# A helical minibinder against an ascorbate-specific EIIA component

The starting design is a 90-residue minibinder that lays its first two helices, and the loop between them, against the ascorbate-specific PTS system EIIA component of an unclassified Treponema. All structures and outcomes here are computed, and none has been tested by experiment.

Target sequence: MEFIEYLLDNKAIEAGISVKDWKEAIREGGKLLLKQEVCNSNYIESIIKSCEENGPYFVIGEGIAMPHTRPEKGALGNGFALVTLNPPVFFDDPDNDPIDILIFMAAKNSSEHVEDLMCQIGDFCDDEDKLNSLRSLKTTEDVVAYFKTIKQ

Starting binder: MSKTARLLRFVFGMFLRVANRPNPSKKVLNEYVPALIKLAVELSKSSDPKERKIAKLVYELAMDSKERLEKGDPEPYDKKLADEILKLFQ

Structure prediction before any mutation:
């Protein structure tokens, strides 16, 4: 499973969406995972509950979050979803707020699956040129077109 | 860098980001410690001397952080050691 190819093949991208707050951001992006049947609704609500209890533990860089929780909370398979927000939203992480890129993951209850998906997200986020390009794109159609030029 | 090294860098970065919050969650930090230890042990087997050095230092940091978290230390990790590790990942 390759991150960009997965997103294209499963139509798991929604770009430039407007939401009221971080909870709506998680729920809207979570619908993409739910549609793929890689998690149940408890998984999505557990991400929100864990953030309320523990703070935004899934913020992984400036403007970037990786919403996820423990697989036993309702992960049913392996999958990704990508959401970009316009305007960006605050997650109570002053060093990294506001957040405009959300990369969702669900992985089967196996350390190997979790580690593989995290590695792929990390590799994507380490590419500053790809992140800058993504941030310049306003619609799902534009992001899909861009990703088609760089998937290899 | 090897896949194990890239993953360790990512997990280590997440650990540090959580640890540097004003009121870091001990629950979340304690969930990261075993992952850091596991990946450090895996990386210690690398044929690359730089990766083995990273593995040694991350292992030391993770074991020290485990103890700090158990004792309620307000500093959940050794900042000087973390800086050294980050330089090696560069």
């Amino acid at each position: 499973m390759e991150f960009i190819e997965y997103l294209l093949d499963n139509k798991a991208i929604e770009a430039g969406i407007s939401v009221k707050d971080w909870k709506e951001a998680i729920r809207e992006g979570g619908k993409l995972l739910l549609k793929q049947e890689v998690c149940n609704s408890n998984y999505i609500e557990s991400i929100i509950k864990s953030c309320e209890e523990n703070g935004p533990y899934f913020v992984i860089g400036e403007g970037i979050a990786m919403p996820h929780t423990r697989p036993e909370k309702g992960a049913l398979g392996n999958g990704f979803a990508l959401v970009t927000l316009n305007p960006p939203v605050f997650f109570d992480d002053p060093d990294n707020d506001p957040i405009d890129i959300l990369i969702f993951m669900a992985a089967k209850n196996s350390s190997e699956h979790v580690e593989d998906l995290m590695c792929q997200i990390g590799d994507f986020c380490d590419d500053e040129d790809k992140l800058n390009s993504l941030r310049s794109l306003k619609t799902t159609e534009d992001v899909v077109a861009y990703f088609k030029t760089i998937k290899q | 860098m090897s896949k194990t090294a890239r993953l360790l860098r990512f997990v280590f970065g997440m650990f540090l980001r959580v640890a540097n919050r004003p009121n870091p969650s001990k629950k979340v930090l304690n969930e990261y410690v075993p992952a850091l230890i596991k990946l450090a042990v895996e990386l210690s087997k690398s044929s690359d001397p730089k990766e083995r050095k990273i593995a040694k230092l991350v292992y030391e940091l993770a074991m020290d952080s485990k103890e700090r978290l158990e004792k309620g230390d307000p500093e959940p990790y050794d900042k000087k050691l973390a800086d050294e590790i980050l330089k090696l990942f560069q």

On helix 1, the binder's Phe10 and Met14 rest on a nonpolar patch around the target's Ile60 and Met66, while Lys3, Arg6 and Arg9 pair with the target's Asp116, Asp123 and Asp126. The binder's Val18, Ser25 and Val28 meet the target's Asn54 and Tyr57, and on helix 2, Glu31 and Lys38 pair with the target's Arg70 and Glu115. Each round makes replacements in the reference, the best binder so far, and is compared with it.

## The nonpolar patch and the Tyr57 loop

Round 1 changes phenylalanine 10 to methionine, methionine 14 to lysine and valine 18 to glutamine, for a large predicted loss. No reliable pose emerges. The original side chains cover the target's Ile60, Met66 and Tyr57, so added polarity may be responsible, though the replacements cannot be judged separately here.

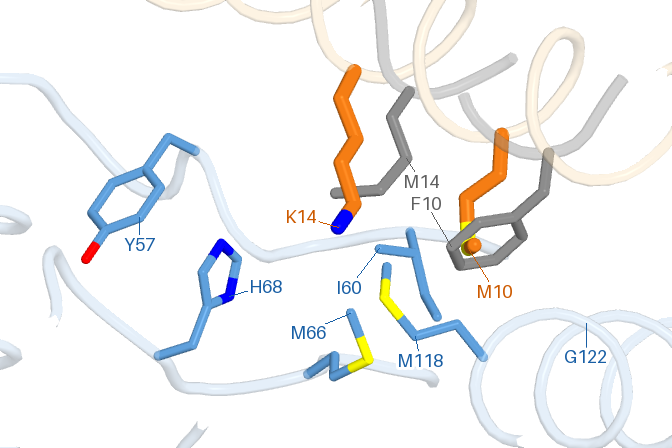
Phenylalanine 10 to methionine and methionine 14 to lysine near the target's Ile60, Met66 and Met118, with old side chains gray, new ones orange and target residues blue. The close-ups each come from a single predicted structure, whose polar contacts are dashed; some don't hold up in repeat predictions, and the text doesn't count them.

Round 2 combines lysine 3 to isoleucine, serine 25 to glutamine and valine 28 to tryptophan, and is predicted to destabilize the complex severely. Its placement is uncertain. Isoleucine cannot keep the salt bridge to the target's Asp116, and the larger side chains may crowd the target's Asn54.

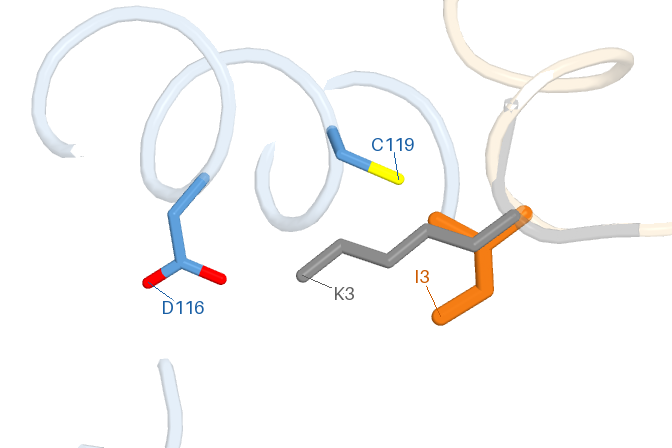
Lysine 3 to isoleucine beside the target's Asp116 and Cys119, with the variant laid onto the earlier pose.

In round 3, methionine 14 to lysine alone brings a large predicted loss. Lysine still lies against the target's Ile60 but leaves Met66. The likely cost is placing a charge on a nonpolar surface that methionine covers comfortably.

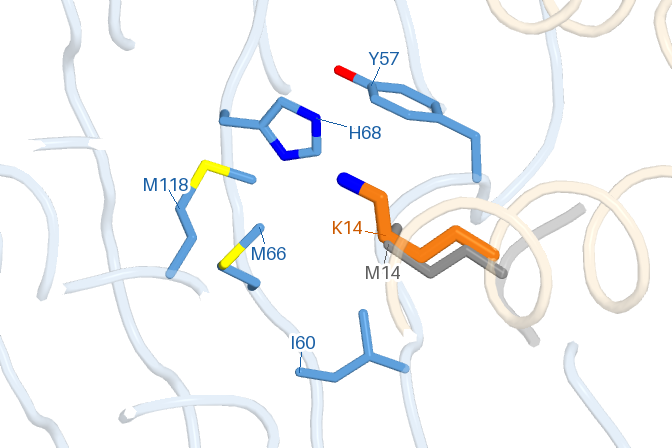
Methionine 14 to lysine near the target's Ile60 and Met66.

Round 4 pairs methionine 14 to glutamate with valine 28 to alanine. The predicted loss is again large, and the binder has no dependable pose. A negative charge may suit the patch as poorly as a positive one, although alanine also removes bulk beside the target's Tyr57.

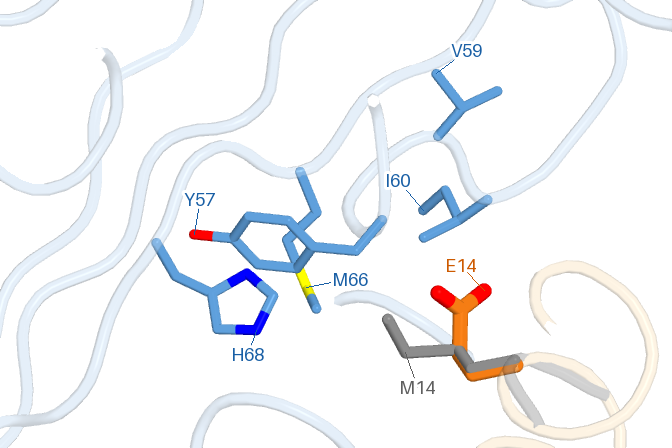
Methionine 14 to glutamate near the target's Ile60 and Met66, with the variant laid onto the earlier pose.

Valine 18 to alanine, in round 5, leaves predicted stability about the same. Packing on the target's Tyr57 disappears, as does the salt bridge from the binder's Arg21 to the target's Asp93, suggesting that neither is essential.

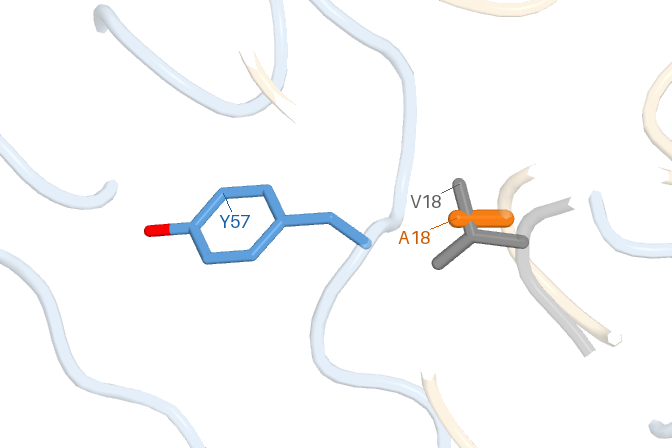
Valine 18 to alanine beside the target's Tyr57.

Round 6 tests valine 28 to alanine alone and gives a predicted loss. Alanine reaches the target's Asn54 but not Tyr57, and the binder's Leu7 and Met14 lose contact with the target's Cys119 and Met66, respectively. Valine's branched side chain may therefore help seat the whole binder. The loss is milder than in round 4, implicating the glutamate there too.

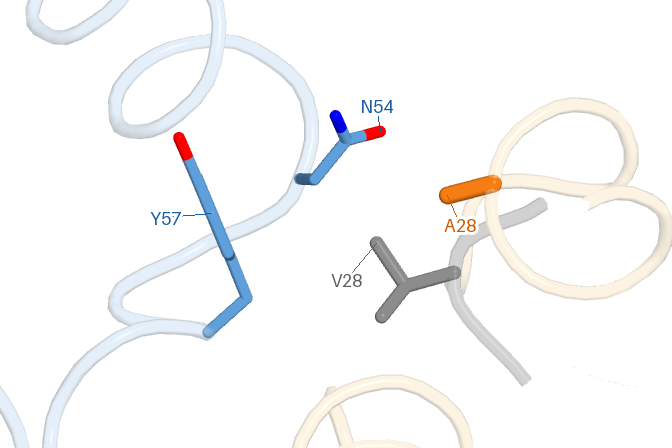
Valine 28 to alanine beside the target's Asn54 and Tyr57.

## The outer surface and the charged rim

With leucine 81 to glutamate, round 7 produces no appreciable predicted change. Neither side chain on helix 4 makes lasting contact with the target. The starting design remains the reference.

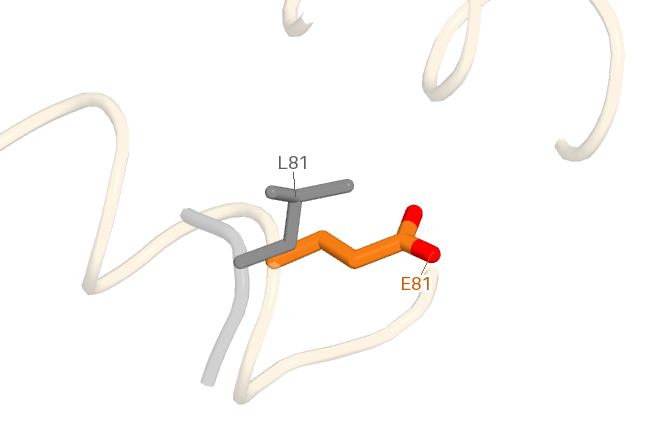
Leucine 81 to glutamate, with no target residue close enough to draw.

Round 8 changes lysine 3 to histidine, phenylalanine 10 to aspartate and glutamate 31 to lysine, and is predicted to destabilize the complex greatly. The binder adopts a different pose in which none of these positions engages the target. Aspartate is a poor match for the nonpolar patch, and lysine could repel the target's Arg70, glutamate's former partner.

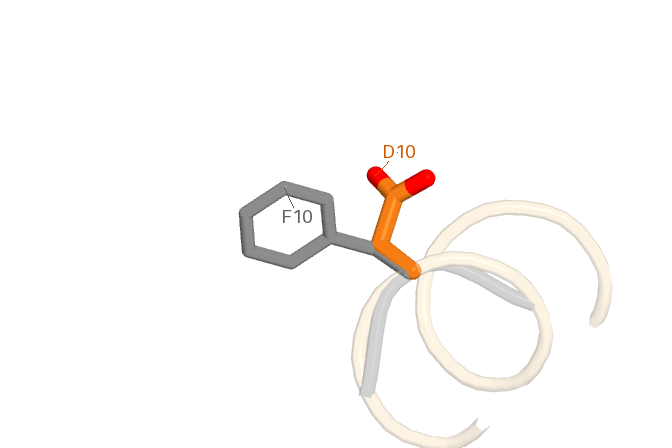
Phenylalanine 10 to aspartate, with the old binder laid onto the new pose and no target residue close enough to draw.

Arginine 6 to alanine and glutamate 31 to proline together give a large predicted loss in round 9. No convincing pose is found. Neither replacement can preserve the original salt bridge, to the target's Asp123 or Arg70, and proline may also distort helix 2.

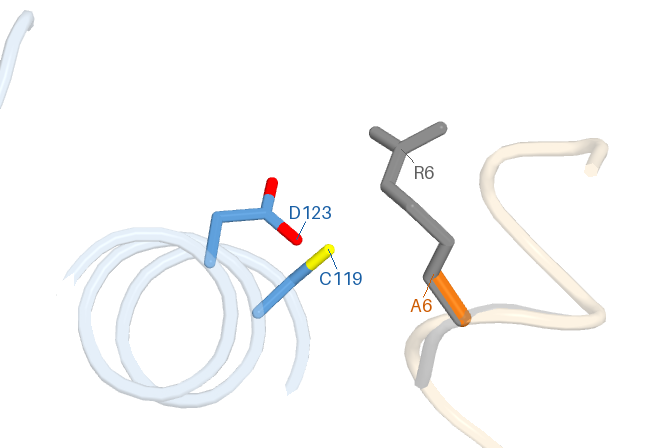
Arginine 6 to alanine near the target's Cys119 and Asp123, with the variant laid onto the earlier pose.

Round 10 makes phenylalanine 10 to leucine, glutamate 31 to alanine and lysine 38 to alanine, with a predicted loss. Leucine keeps the target's Ile60 and Met118 but not Met66 or Gly122. The alanines give up the salt bridges to the target's Arg70 and Glu115, and the binder's Val28 leaves the target's Tyr57. Any of these could contribute.

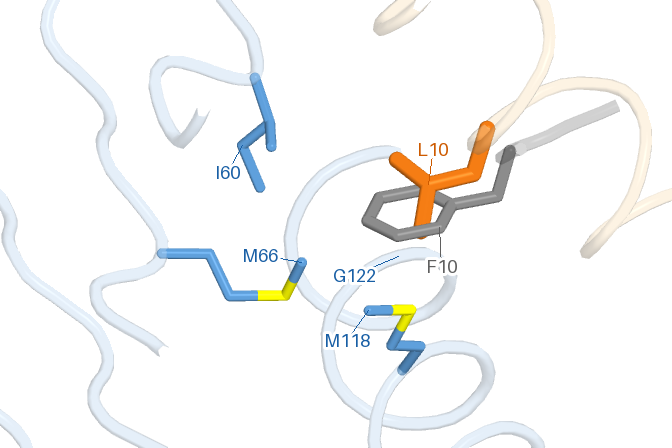
Phenylalanine 10 to leucine among the target's Ile60, Met66, Met118 and Gly122.

## Along helix 1

Round 11 introduces leucine 7 to phenylalanine, valine 18 to serine and serine 25 to phenylalanine. The predicted loss is large, and the pose is unresolved. Since position 18 tolerates a smaller residue, the new rings are likelier causes, perhaps crowding the target's Glu115 and Cys119 or ending the hydrogen bond to its Asn54.

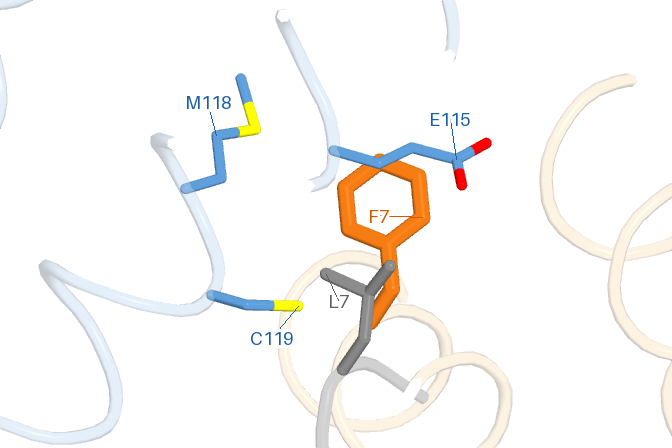
Leucine 7 to phenylalanine near the target's Glu115, Met118 and Cys119.

Phenylalanine 10 to tyrosine, in round 12, is predicted to destabilize the complex. The ring keeps the target's Ile60 and Gly122 but loses Met66 and Met118, while the binder's Met14 shifts from the patch to the target's His68. Accommodating the hydroxyl apparently disturbs the packing, and a new salt bridge from the binder's Arg6 to the target's Asp126 does not compensate.

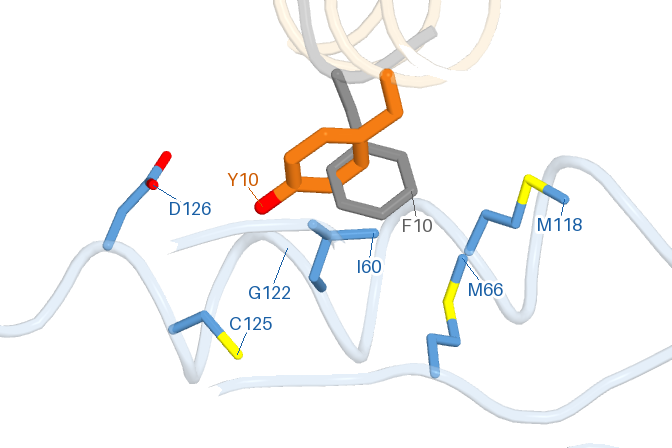
Phenylalanine 10 to tyrosine near the target's Ile60, Met66, Met118 and Gly122.

In round 13, arginine 6 to glutamine causes a large predicted loss. Glutamine rests on the target's Cys119, and both packing and charge pairing with Asp123 vanish. The site seems to need arginine's reach and positive charge.

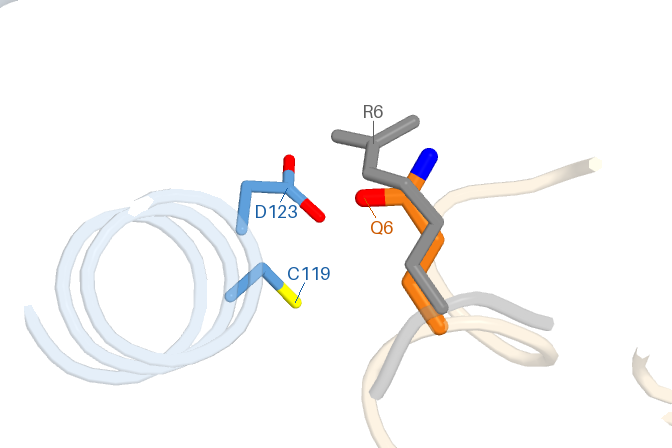
Arginine 6 to glutamine near the target's Cys119 and Asp123.

Round 14 combines lysine in place of arginine 9 with valine 11 to isoleucine and proline 34 to alanine, for a predicted gain. Lysine only grazes the target's Asp126, isoleucine brushes its Met118, and alanine stays clear of the target. The binder's Tyr32 gains a hydrogen bond to the backbone of the target's Tyr57. Removing proline may let helix 2 settle, but no replacement is isolated. The variant becomes the reference.

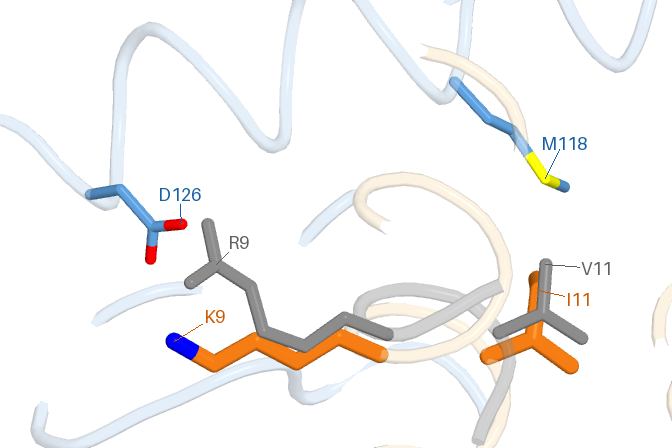
Arginine 9 to lysine and valine 11 to isoleucine near the target's Asp126 and Met118.

## Around Glu115 and behind the interface

Round 15 adds phenylalanine 10 to leucine and glutamate 42 to arginine, which together are predicted to stabilize the complex. Leucine holds the target's Ile60, Met118 and Gly122, though not Met66. Arginine forms a salt bridge with the target's Glu115, where glutamate had no steady partner. The new pairing is a plausible cause, and leucine appears at least tolerable, despite its presence in round 10. Both are carried forward.

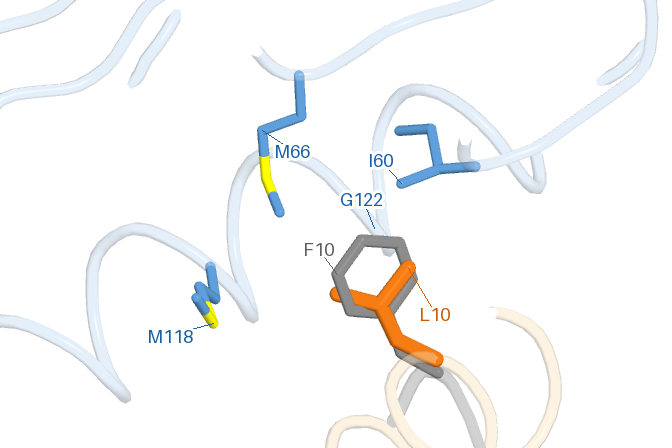
Phenylalanine 10 to leucine near the target's Ile60, Met66, Met118 and Gly122.

Leucine 61 to phenylalanine yields a predicted gain in round 16 and enters the reference. This helix 3 position has no stable target contact before or after, so the contacts do not explain the result. Better packing within the binder is one possibility.

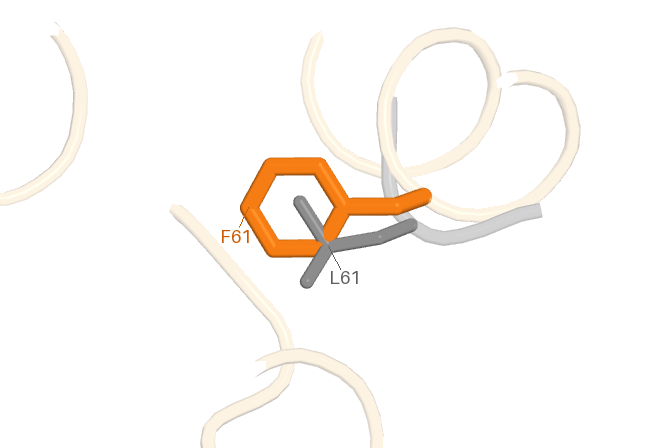
Leucine 61 to phenylalanine, with no target residue close enough to draw.

Round 17 tries lysine 27 to glutamine and leucine 39 to arginine, and the predicted loss is large. Position 27 trades a faint contact with the target's Asn54 for one with Arg70. The new arginine pairs with the target's Glu115, but the binder's Lys38 loses that partner, suggesting competition for one carboxylate. Neither replacement is kept.

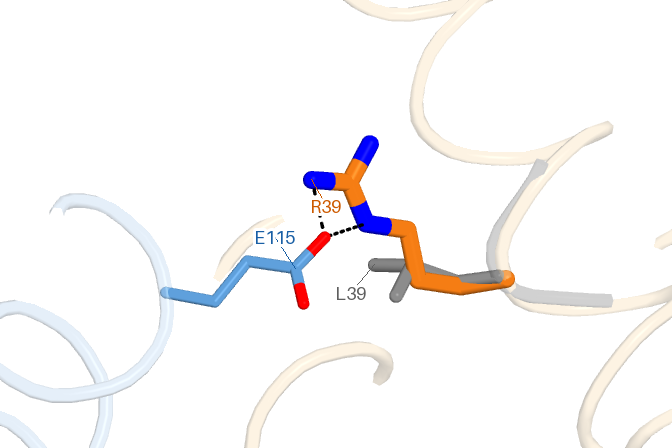
Leucine 39 to arginine beside the target's Glu115.

## What the target asks of a binder

The best design is that of round 16, carrying Lys9, Leu10, Ile11, Ala34, Arg42 and Phe61. It shows a large predicted gain over the start, with a confidently modelled interface.

Final binder: MSKTARLLKLIFGMFLRVANRPNPSKKVLNEYVAALIKLAVRLSKSSDPKERKIAKLVYEFAMDSKERLEKGDPEPYDKKLADEILKLFQ

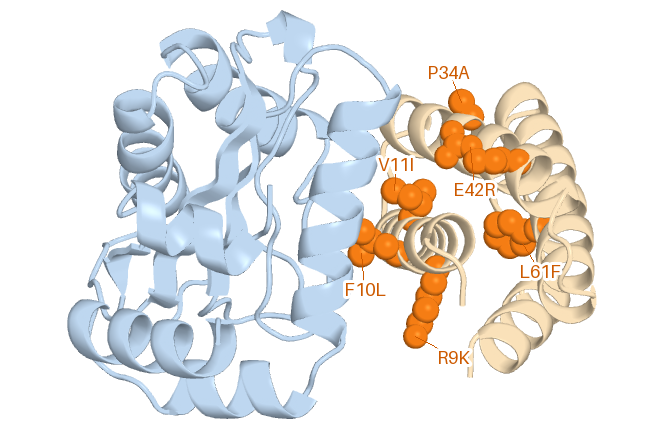
The final complex, with the target pale blue, the binder pale orange and side chains that differ from the start as orange spheres.

The predictions favor nonpolar side chains over the target's Ile60, Met66 and Met118: leucine or phenylalanine at binder position 10 and methionine at 14. Valine at 28 should cover the target's Tyr57, whereas position 18 is more forgiving. Around this core, they favor arginine at 6 for the target's Asp123. With less direct evidence, they also favor Lys3 for the target's Asp116, Glu31 for its Arg70, and Lys38 and Arg42 for its Glu115. The binder's Arg17, Arg21, Ser25 and Tyr32 supply hydrogen bonds to the target in the best model, and phenylalanine at 61 helps from outside the interface.

The changes to avoid are charge or a hydroxyl in the nonpolar patch, shrinking Val28 and neutralizing Arg6. Combined replacements also caution against bulky residues at 7, 25 and 28, proline within helix 2, and further crowding of positive charge around the target's Glu115.